Side-chain swaps in a minibinder against an Rrf2 family regulator

The target is an Rrf2 family transcriptional regulator from Chloroflexota, or possibly one domain of it.

Target sequence: MKLTMKGDYGLRAMLDMAAYYGQGPVESADIASRQYIPEHYLDQILMALRKEGLVKSVRGPKGGHMLARPPSQITMAEVVRALEGYVPPMKCLPSPGVCELSPGCALREVWQKIDEMTWQILLSTTIEELAQRHRTGAAAETMYYI

Starting minibinder, 77 residues: QKYFGVSLEELMGMSPEEAKELGKKKAEEMVKKDPKKAQEEALEEVDAMMEDPDLSEDVKMALANQVFETLKEVKNQ

A model of the two together, with the target as the first chain:
Amino acid sequence: MKLTMKGDYGLRAMLDMAAYYGQGPVESADIASRQYIPEHYLDQILMALRKEGLVKSVRGPKGGHMLARPPSQITMAEVVRALEGYVPPMKCLPSPGVCELSPGCALREVWQKIDEMTWQILLSTTIEELAQRHRTGAAAETMYYI
Amino acid sequence: QKYFGVSLEELMGMSPEEAKELGKKKAEEMVKKDPKKAQEEALEEVDAMMEDPDLSEDVKMALANQVFETLKEVKNQ
């Protein structure tokens, strides 16, 4: 699994929308300002998240974007898959025959375990849990790093 | 290393205003060359550029925002 800036920005956007969940949609400009994301690049990221059913958009003067489901029902894994896809740490993990060392490869076994543990963490972490920790940590860090 | 056909060294020397002008020019060129692929190709270039640690955040923001803003404007014409 590789997390790019696109994935990072997408997670920031999801956390931002989670903080306002139930209070109506939020505008991409406001998300971008609060989360330090290029606004029009964020629009592309939100489009990808919408395509995967994680975000929905509402038209009109009170419109914007919102989570498609409660934050407690969205995992970090879903967001990462939507934006990064699945990129194994080793090319041989999804296709054991690809690597000349694949049969009996001790290196493959270690990388497979790391990959499994990584996805276990992502699958077991909800956007709600992450947003609660983010708000608390961000407020504390802002007080000490400004 | 190049982004939008421009060397990293040249991009590192740009102001945000110069990056914005470049983004508009390159987005227009991409639409003219292949309007069906312009959006996808621009996104690939921006995704790659955002990962470069040697470019300032101001240049990245200006270039990326202008590219997609320009693509949106051309699509609406």
């Amino acid at each position: 699994m590789k997390l790019t800036m696109k994935g990072d920005y997408g997670l920031r956007a999801m956390l931002d929308m989670a903080a306002y969940y139930g209070q109506g949609p939020v505008e991409s400009a406001d998300i971008a300002s609060r989360q330090y994301i290029p606004e029009h690049y964020l629009d592309q990221i939100l489009m990808a998240l919408r395509k995967e059913g994680l975000v929905k958009s509402v038209r009109g003067p009170k419109g914007g974007h919102m989570l498609a489901r409660p934050p407690s029902q969205i995992t970090m894994a879903e967001v990462v898959r939507a934006l990064e896809g699945y990129v194994p740490p080793m090319k041989c993990l999804p296709s054991p025959g690809v690597c000349e060392l694949s049969p009996g490869c001790a290196l493959r076994e270690v990388w497979q375990k790391i990959d499994e543990m990584t996805w276990q963490i992502l699958l077991s972490t909800t956007i709600e849990e992450l947003a609660q920790r983010h708000r608390t940590g961000a407020a504390a860090e802002t007080m000490y790093y400004i | 290393q190049k982004y939008f056909g421009v060397s990293l060294e040249e991009l590192m020397g740009m102001s945000p205003e110069e990056a914005k002008e470049l983004g508009k020019k390159k987005a227009e060129e991409m639409v003219k060359k292949d309007p069906k692929k312009a959006q996808e190709e621009a996104l690939e270039e921006v995704d790659a550029m955002m990962e470069d640690p040697d470019l300032s955040e101001d240049v990245k923001m200006a270039l990326a925002n202008q590219v997609f803003e320009t693509l949106k404007e051309v699509k609406n014409q």

The site joins two stretches of the target, each running from a loop into a helix: T4, M5, K6 and Y9 in one, and P38, E39, H40, Y41 and Q44 in the other. The binder faces them with its third and fourth helices. All structures and binding effects here are computed, not measured. Each trial makes one or more swaps in the current lead, the best binder so far, and is compared with it.

1. What happens when the starting binder takes D47K, E69Y and E73I? Predicted binding is far weaker. Binder D47 forms a salt bridge with target K6 and a hydrogen bond to target Y41, while E69 and E73 make little or no contact. The variant cannot be placed reliably on the target. Repulsion between the two lysines is a plausible cause, though the other swaps may contribute.

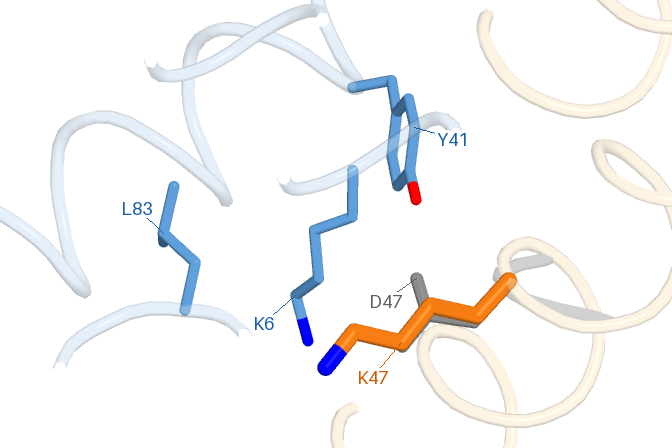
Binder swap D47K, laid onto the earlier pose, with the old side chain in gray, the new one in orange and target K6, Y41 and L83 in blue. Dashes in these pictures mark polar contacts in a single prediction; only those that persist from model to model count as bonds in the text.

2. What does E69K do alone? It brings a large predicted loss. Binder E69 only grazes target H40, yet the lysine variant has no dependable docking position. The charge reversal may matter, but so slight a contact does not explain the result.

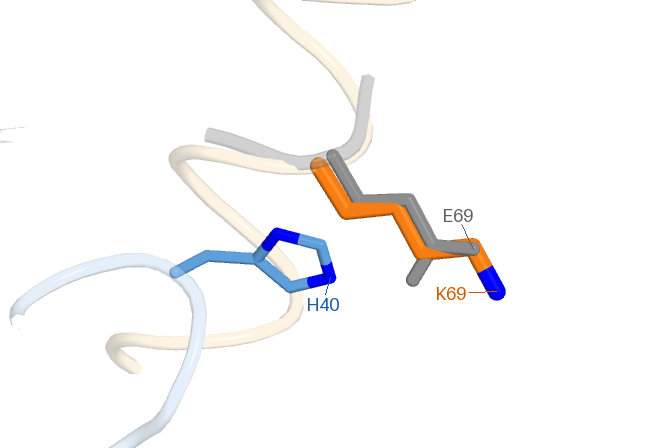
Binder swap E69K beside target H40.

3. How does V46L fare? The modelled interaction gets much weaker. Binder V46, on the third helix, rests against target Y41, and with leucine the placement becomes uncertain. Both are hydrophobic, so the trouble probably lies in leucine's greater length and different branching.

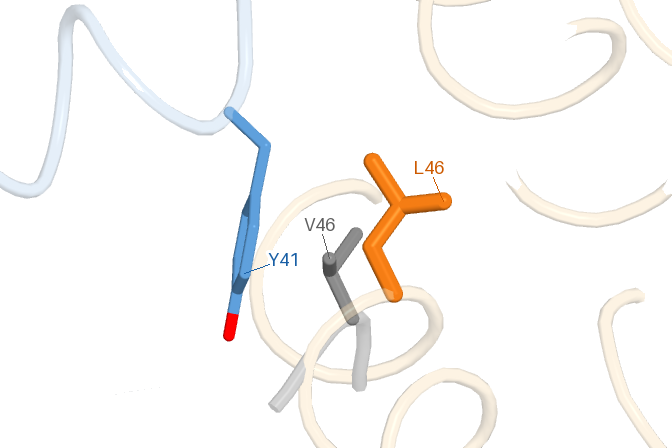
Binder swap V46L beside target Y41.

4. What follows from M50T? The variant is expected to be a far weaker binder. Binder M50 lies against target M5, Y9, P38 and Y41, linking both stretches of the site. The threonine version finds no convincing fit, presumably because a short, polar side chain cannot cover this largely hydrophobic patch.

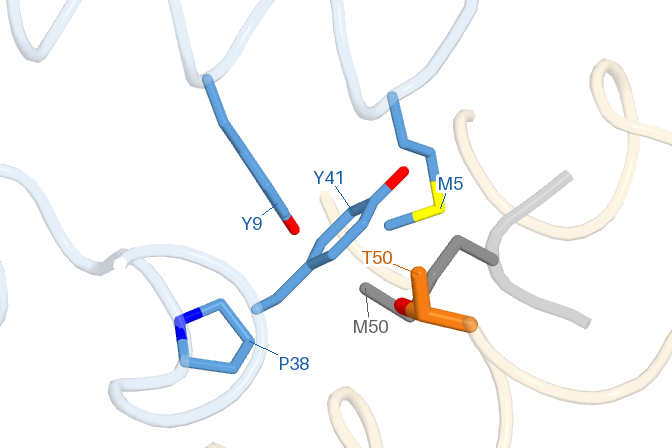
Binder swap M50T among target M5, Y9, P38 and Y41.

5. Does E51Q change the prediction? Yes, predicted binding is weaker. Like the glutamate, binder Q51 touches target T4 and M5 and hydrogen-bonds to the M5 backbone, so the contacts offer no explanation. Charge might: target M5 sits at the start of a helix, where exposed backbone NH groups tend to favor a negative partner.

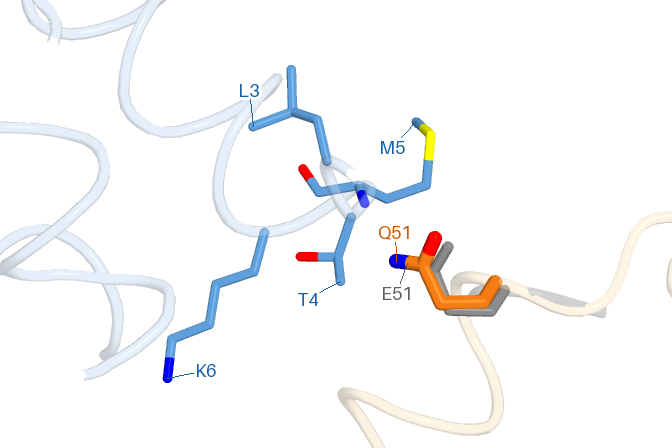
Binder swap E51Q with target L3, T4, M5 and K6.

6. What do P35K, E40K and N65D do together? They produce a large predicted loss. Binder P35 and E40 have no lasting target contact, but N65 sits against target P38 and H40 and hydrogen-bonds to the backbone of target E39 and H40. The variant's position is unresolved. Aspartate lacks asparagine's hydrogen-bond donor, which could be responsible, though that swap is not isolated.

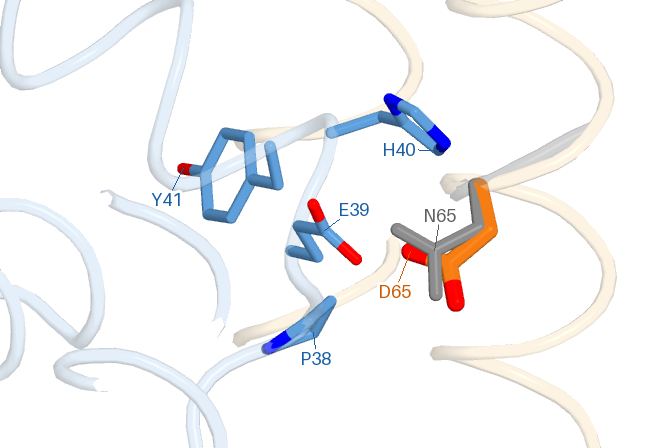
Binder swap N65D, overlaid on the earlier pose, with target P38, E39, H40 and Y41.

7. How does the binder respond to M50W, E51Q and M61W? The modelled interaction gets far weaker. Binder M50 occupies the middle of the site and M61 meets target I37 and P38, but no trustworthy complex emerges after the swaps. E51Q alone costs less, which suggests that one or both tryptophans add to the loss, perhaps by crowding.

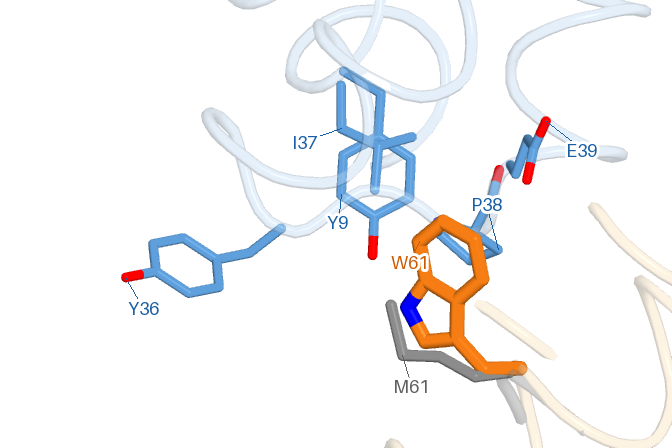
Binder swap M61W, overlaid on the earlier pose, with target Y9, Y36, I37, P38 and E39.

8. What about F68W? Predicted binding is much weaker. Binder F68, on the fourth helix, nestles among target H40, Y41 and Q44, whereas the tryptophan variant cannot be positioned with confidence. The space seems to suit a single ring better than a larger fused one.

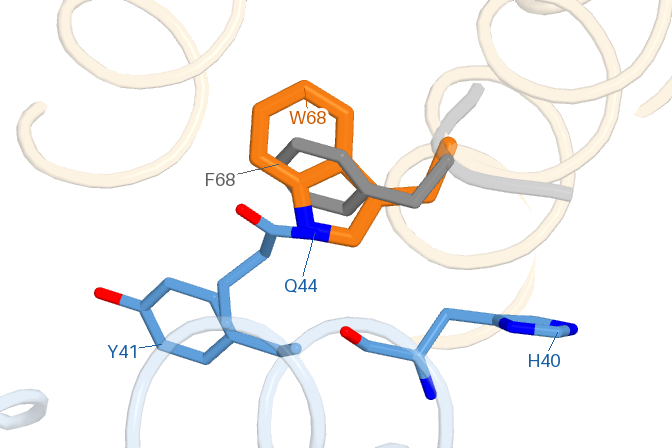
Binder swap F68W among target H40, Y41 and Q44.

9. What is the effect of E51D? It gives a predicted gain, and this variant replaces the starting design as the current lead. Binder D51 keeps the contact with target T4 and the hydrogen bond to the target's M5 backbone, although neither it nor binder M50 now packs against M5. The shorter acid may hold its charge at the helix start with less flexibility to lose.

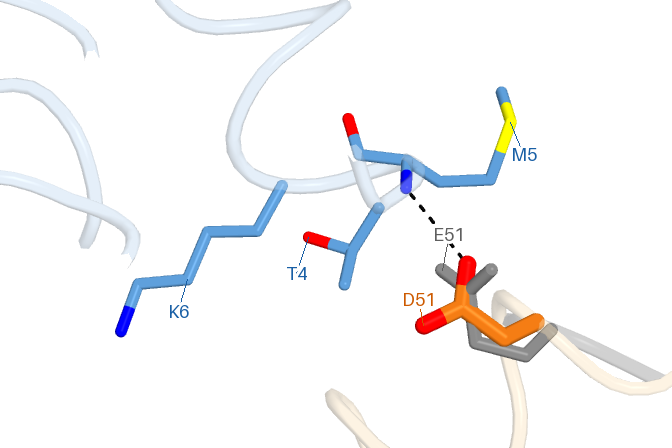
Binder swap E51D with target T4, M5 and K6.

10. With D51 in place, how does D47Q fare? The predicted loss is large. Binder D47 pairs with target K6 and hydrogen-bonds to target Y41, and the glutamine variant has no reliable placement. Glutamine can form hydrogen bonds but is longer and neutral, so aspartate's charge, reach or both appear to matter.

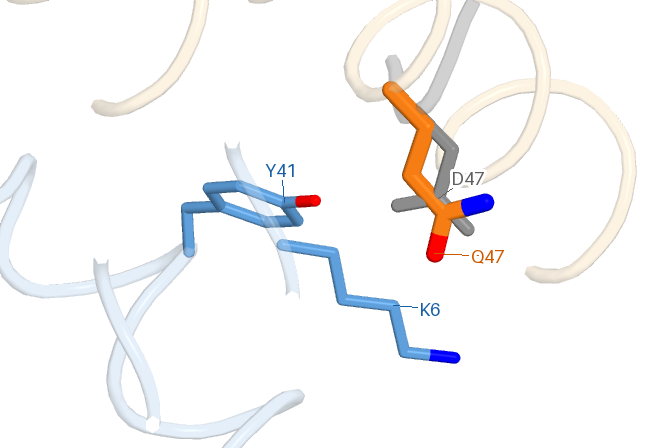
Binder swap D47Q with target K6 and Y41.

11. What comes of combining K2N, E57D and E69L? The modelled interaction gets stronger, and all three swaps are carried forward. Binder position 2, in a loop, has no stable target contact either way, and position 57 loses a faint touch on target Y9. Binder L69 now packs against target H40, which glutamate only brushed. That packing is the likeliest source of the gain, but no trial separates the swaps.

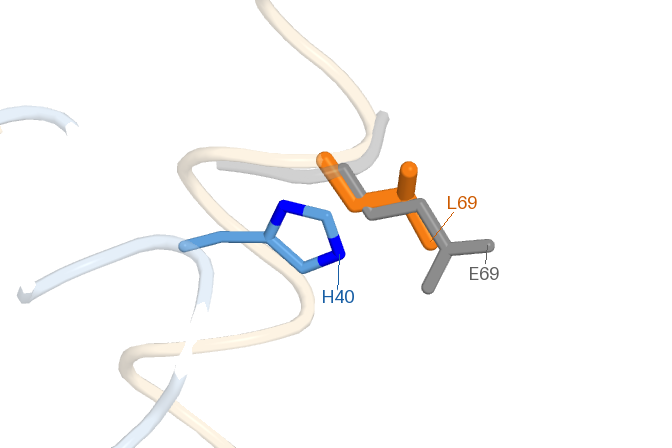
Binder swap E69L beside target H40.

12. What does M61A do? Predicted binding is stronger, so A61 joins the current lead. At this fourth-helix position, methionine and alanine both rest on target P38. A methyl group may be enough to meet the proline ring while letting the helix settle more easily, though the contacts do not show why it helps.

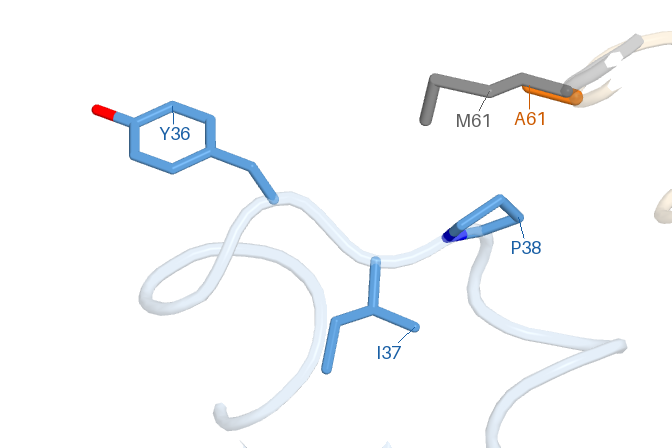
Binder swap M61A with target Y36, I37 and P38.

13. How do L43Y, A61L and A64I work out? This is expected to be a much weaker binder. In the current lead, L43 lies against target Q44, A61 meets target P38, and A64 skims target Y41. All three side chains grow, and the docking becomes uncertain. Crowding is a reasonable guess, but it cannot be assigned to one swap.

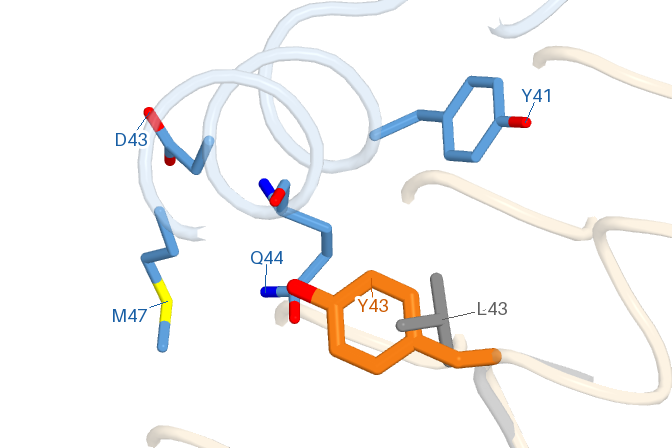
Binder swap L43Y, overlaid on the earlier pose, with target Y41, D43, Q44 and M47.

14. What happens with Q39D, D51Q and L69D? The result is a predicted loss. Binder position 39 gives up its hydrogen bond to target Q44, D69 only grazes target H40, and binder M50 no longer packs against target Y9. Binder Q51 keeps aspartate's contacts but lacks its charge. Any of these changes could contribute.

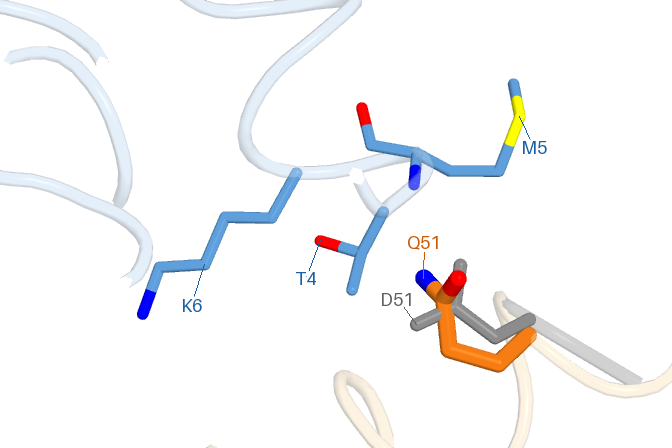
Binder swap D51Q with target T4, M5 and K6.

15. How does D51T compare? The modelled interaction gets far weaker. Binder D51 touches target T4 and hydrogen-bonds to the backbone of target M5, while the threonine variant yields no credible arrangement. Being neutral and branched close to the backbone, threonine may be unable to make that bond well.

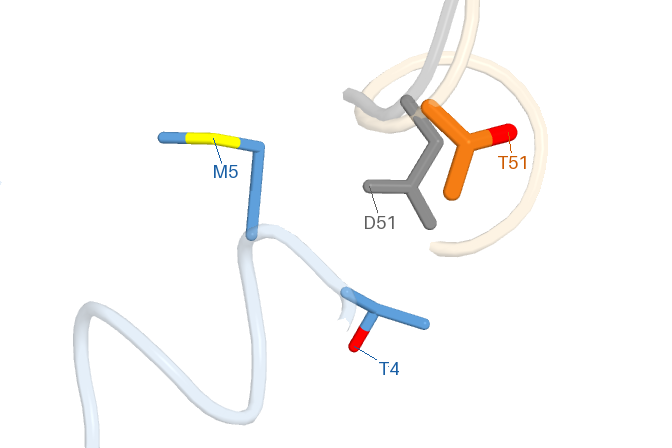
Binder swap D51T, overlaid on the earlier pose, with target T4 and M5.

16. What results from A61T, N65R and F68R? Predicted binding is far weaker. These fourth-helix positions cover target P38, H40, Y41 and Q44, with binder N65 supplying backbone hydrogen bonds, and the variant has no clear binding position. Long, charged arginines seem poor substitutes for a compact amide and an aromatic ring, although the threonine may also play a part.

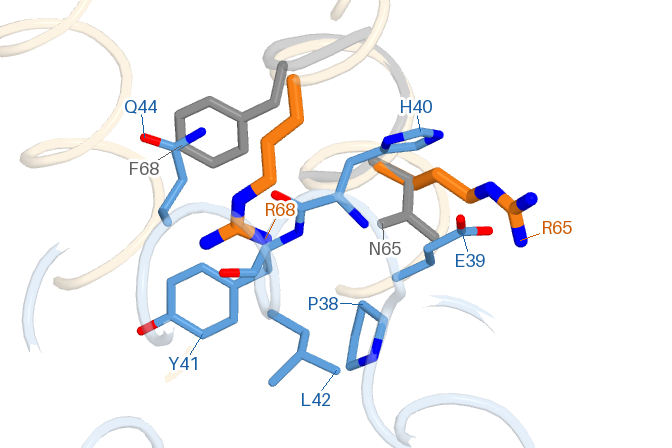
Binder swaps N65R and F68R, overlaid on the earlier pose, with target P38, E39, H40, Y41 and Q44.

17. What does A61G do? Predicted binding stays about the same, and the current lead keeps alanine. Binder A61 sits against target P38, which glycine hardly reaches. The methyl contact therefore seems to add little, and smallness may matter more here.

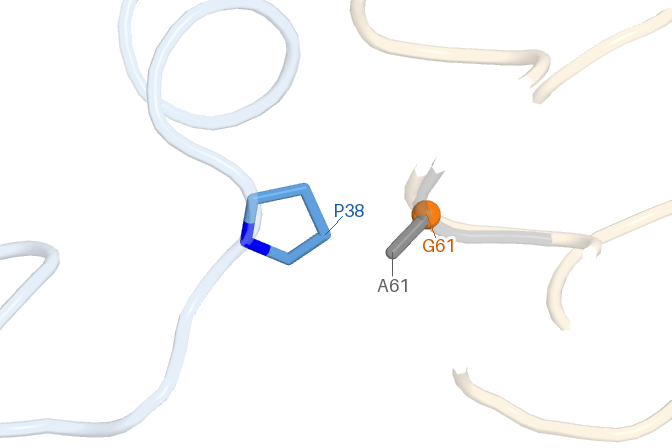
Binder swap A61G beside target P38.

The best design overall comes from trial 12 and carries K2N, E51D, E57D, M61A and E69L. It is expected to be a far stronger binder than the starting design, and its interface is predicted with confidence.

Final sequence: QNYFGVSLEELMGMSPEEAKELGKKKAEEMVKKDPKKAQEEALEEVDAMMDDPDLSDDVKAALANQVFLTLKEVKNQ

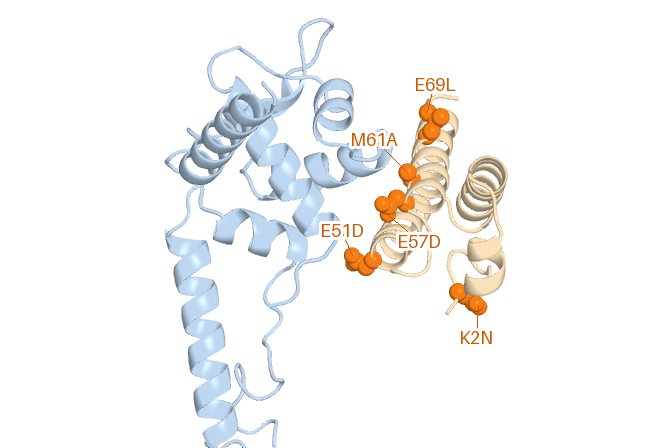
The whole final complex, with the target in pale blue, the binder in pale orange and the side chains that differ from the start as orange spheres.

What does this target want from a binder? On the binder's third helix, the predictions favor short acids: D47 for target K6 and Y41, and D51 for the backbone of target M5. Alongside them, they favor a compact valine at 46 against target Y41 and a long, flexible methionine at 50 across target Y9 and Y41. Binder Q39 and L43 meet target Q44, though neither is tested alone.

On the fourth helix, the predictions favor a small residue at 61 over target P38 and phenylalanine at 68 among target H40, Y41 and Q44. With support only from combined swaps, they also favor asparagine at 65 for the backbone of target E39 and H40, and leucine at 69 against target H40. They argue against removing the negative charge at binder positions 47 or 51, enlarging 46 or 68, shortening 50 to threonine, or placing lysine at 69.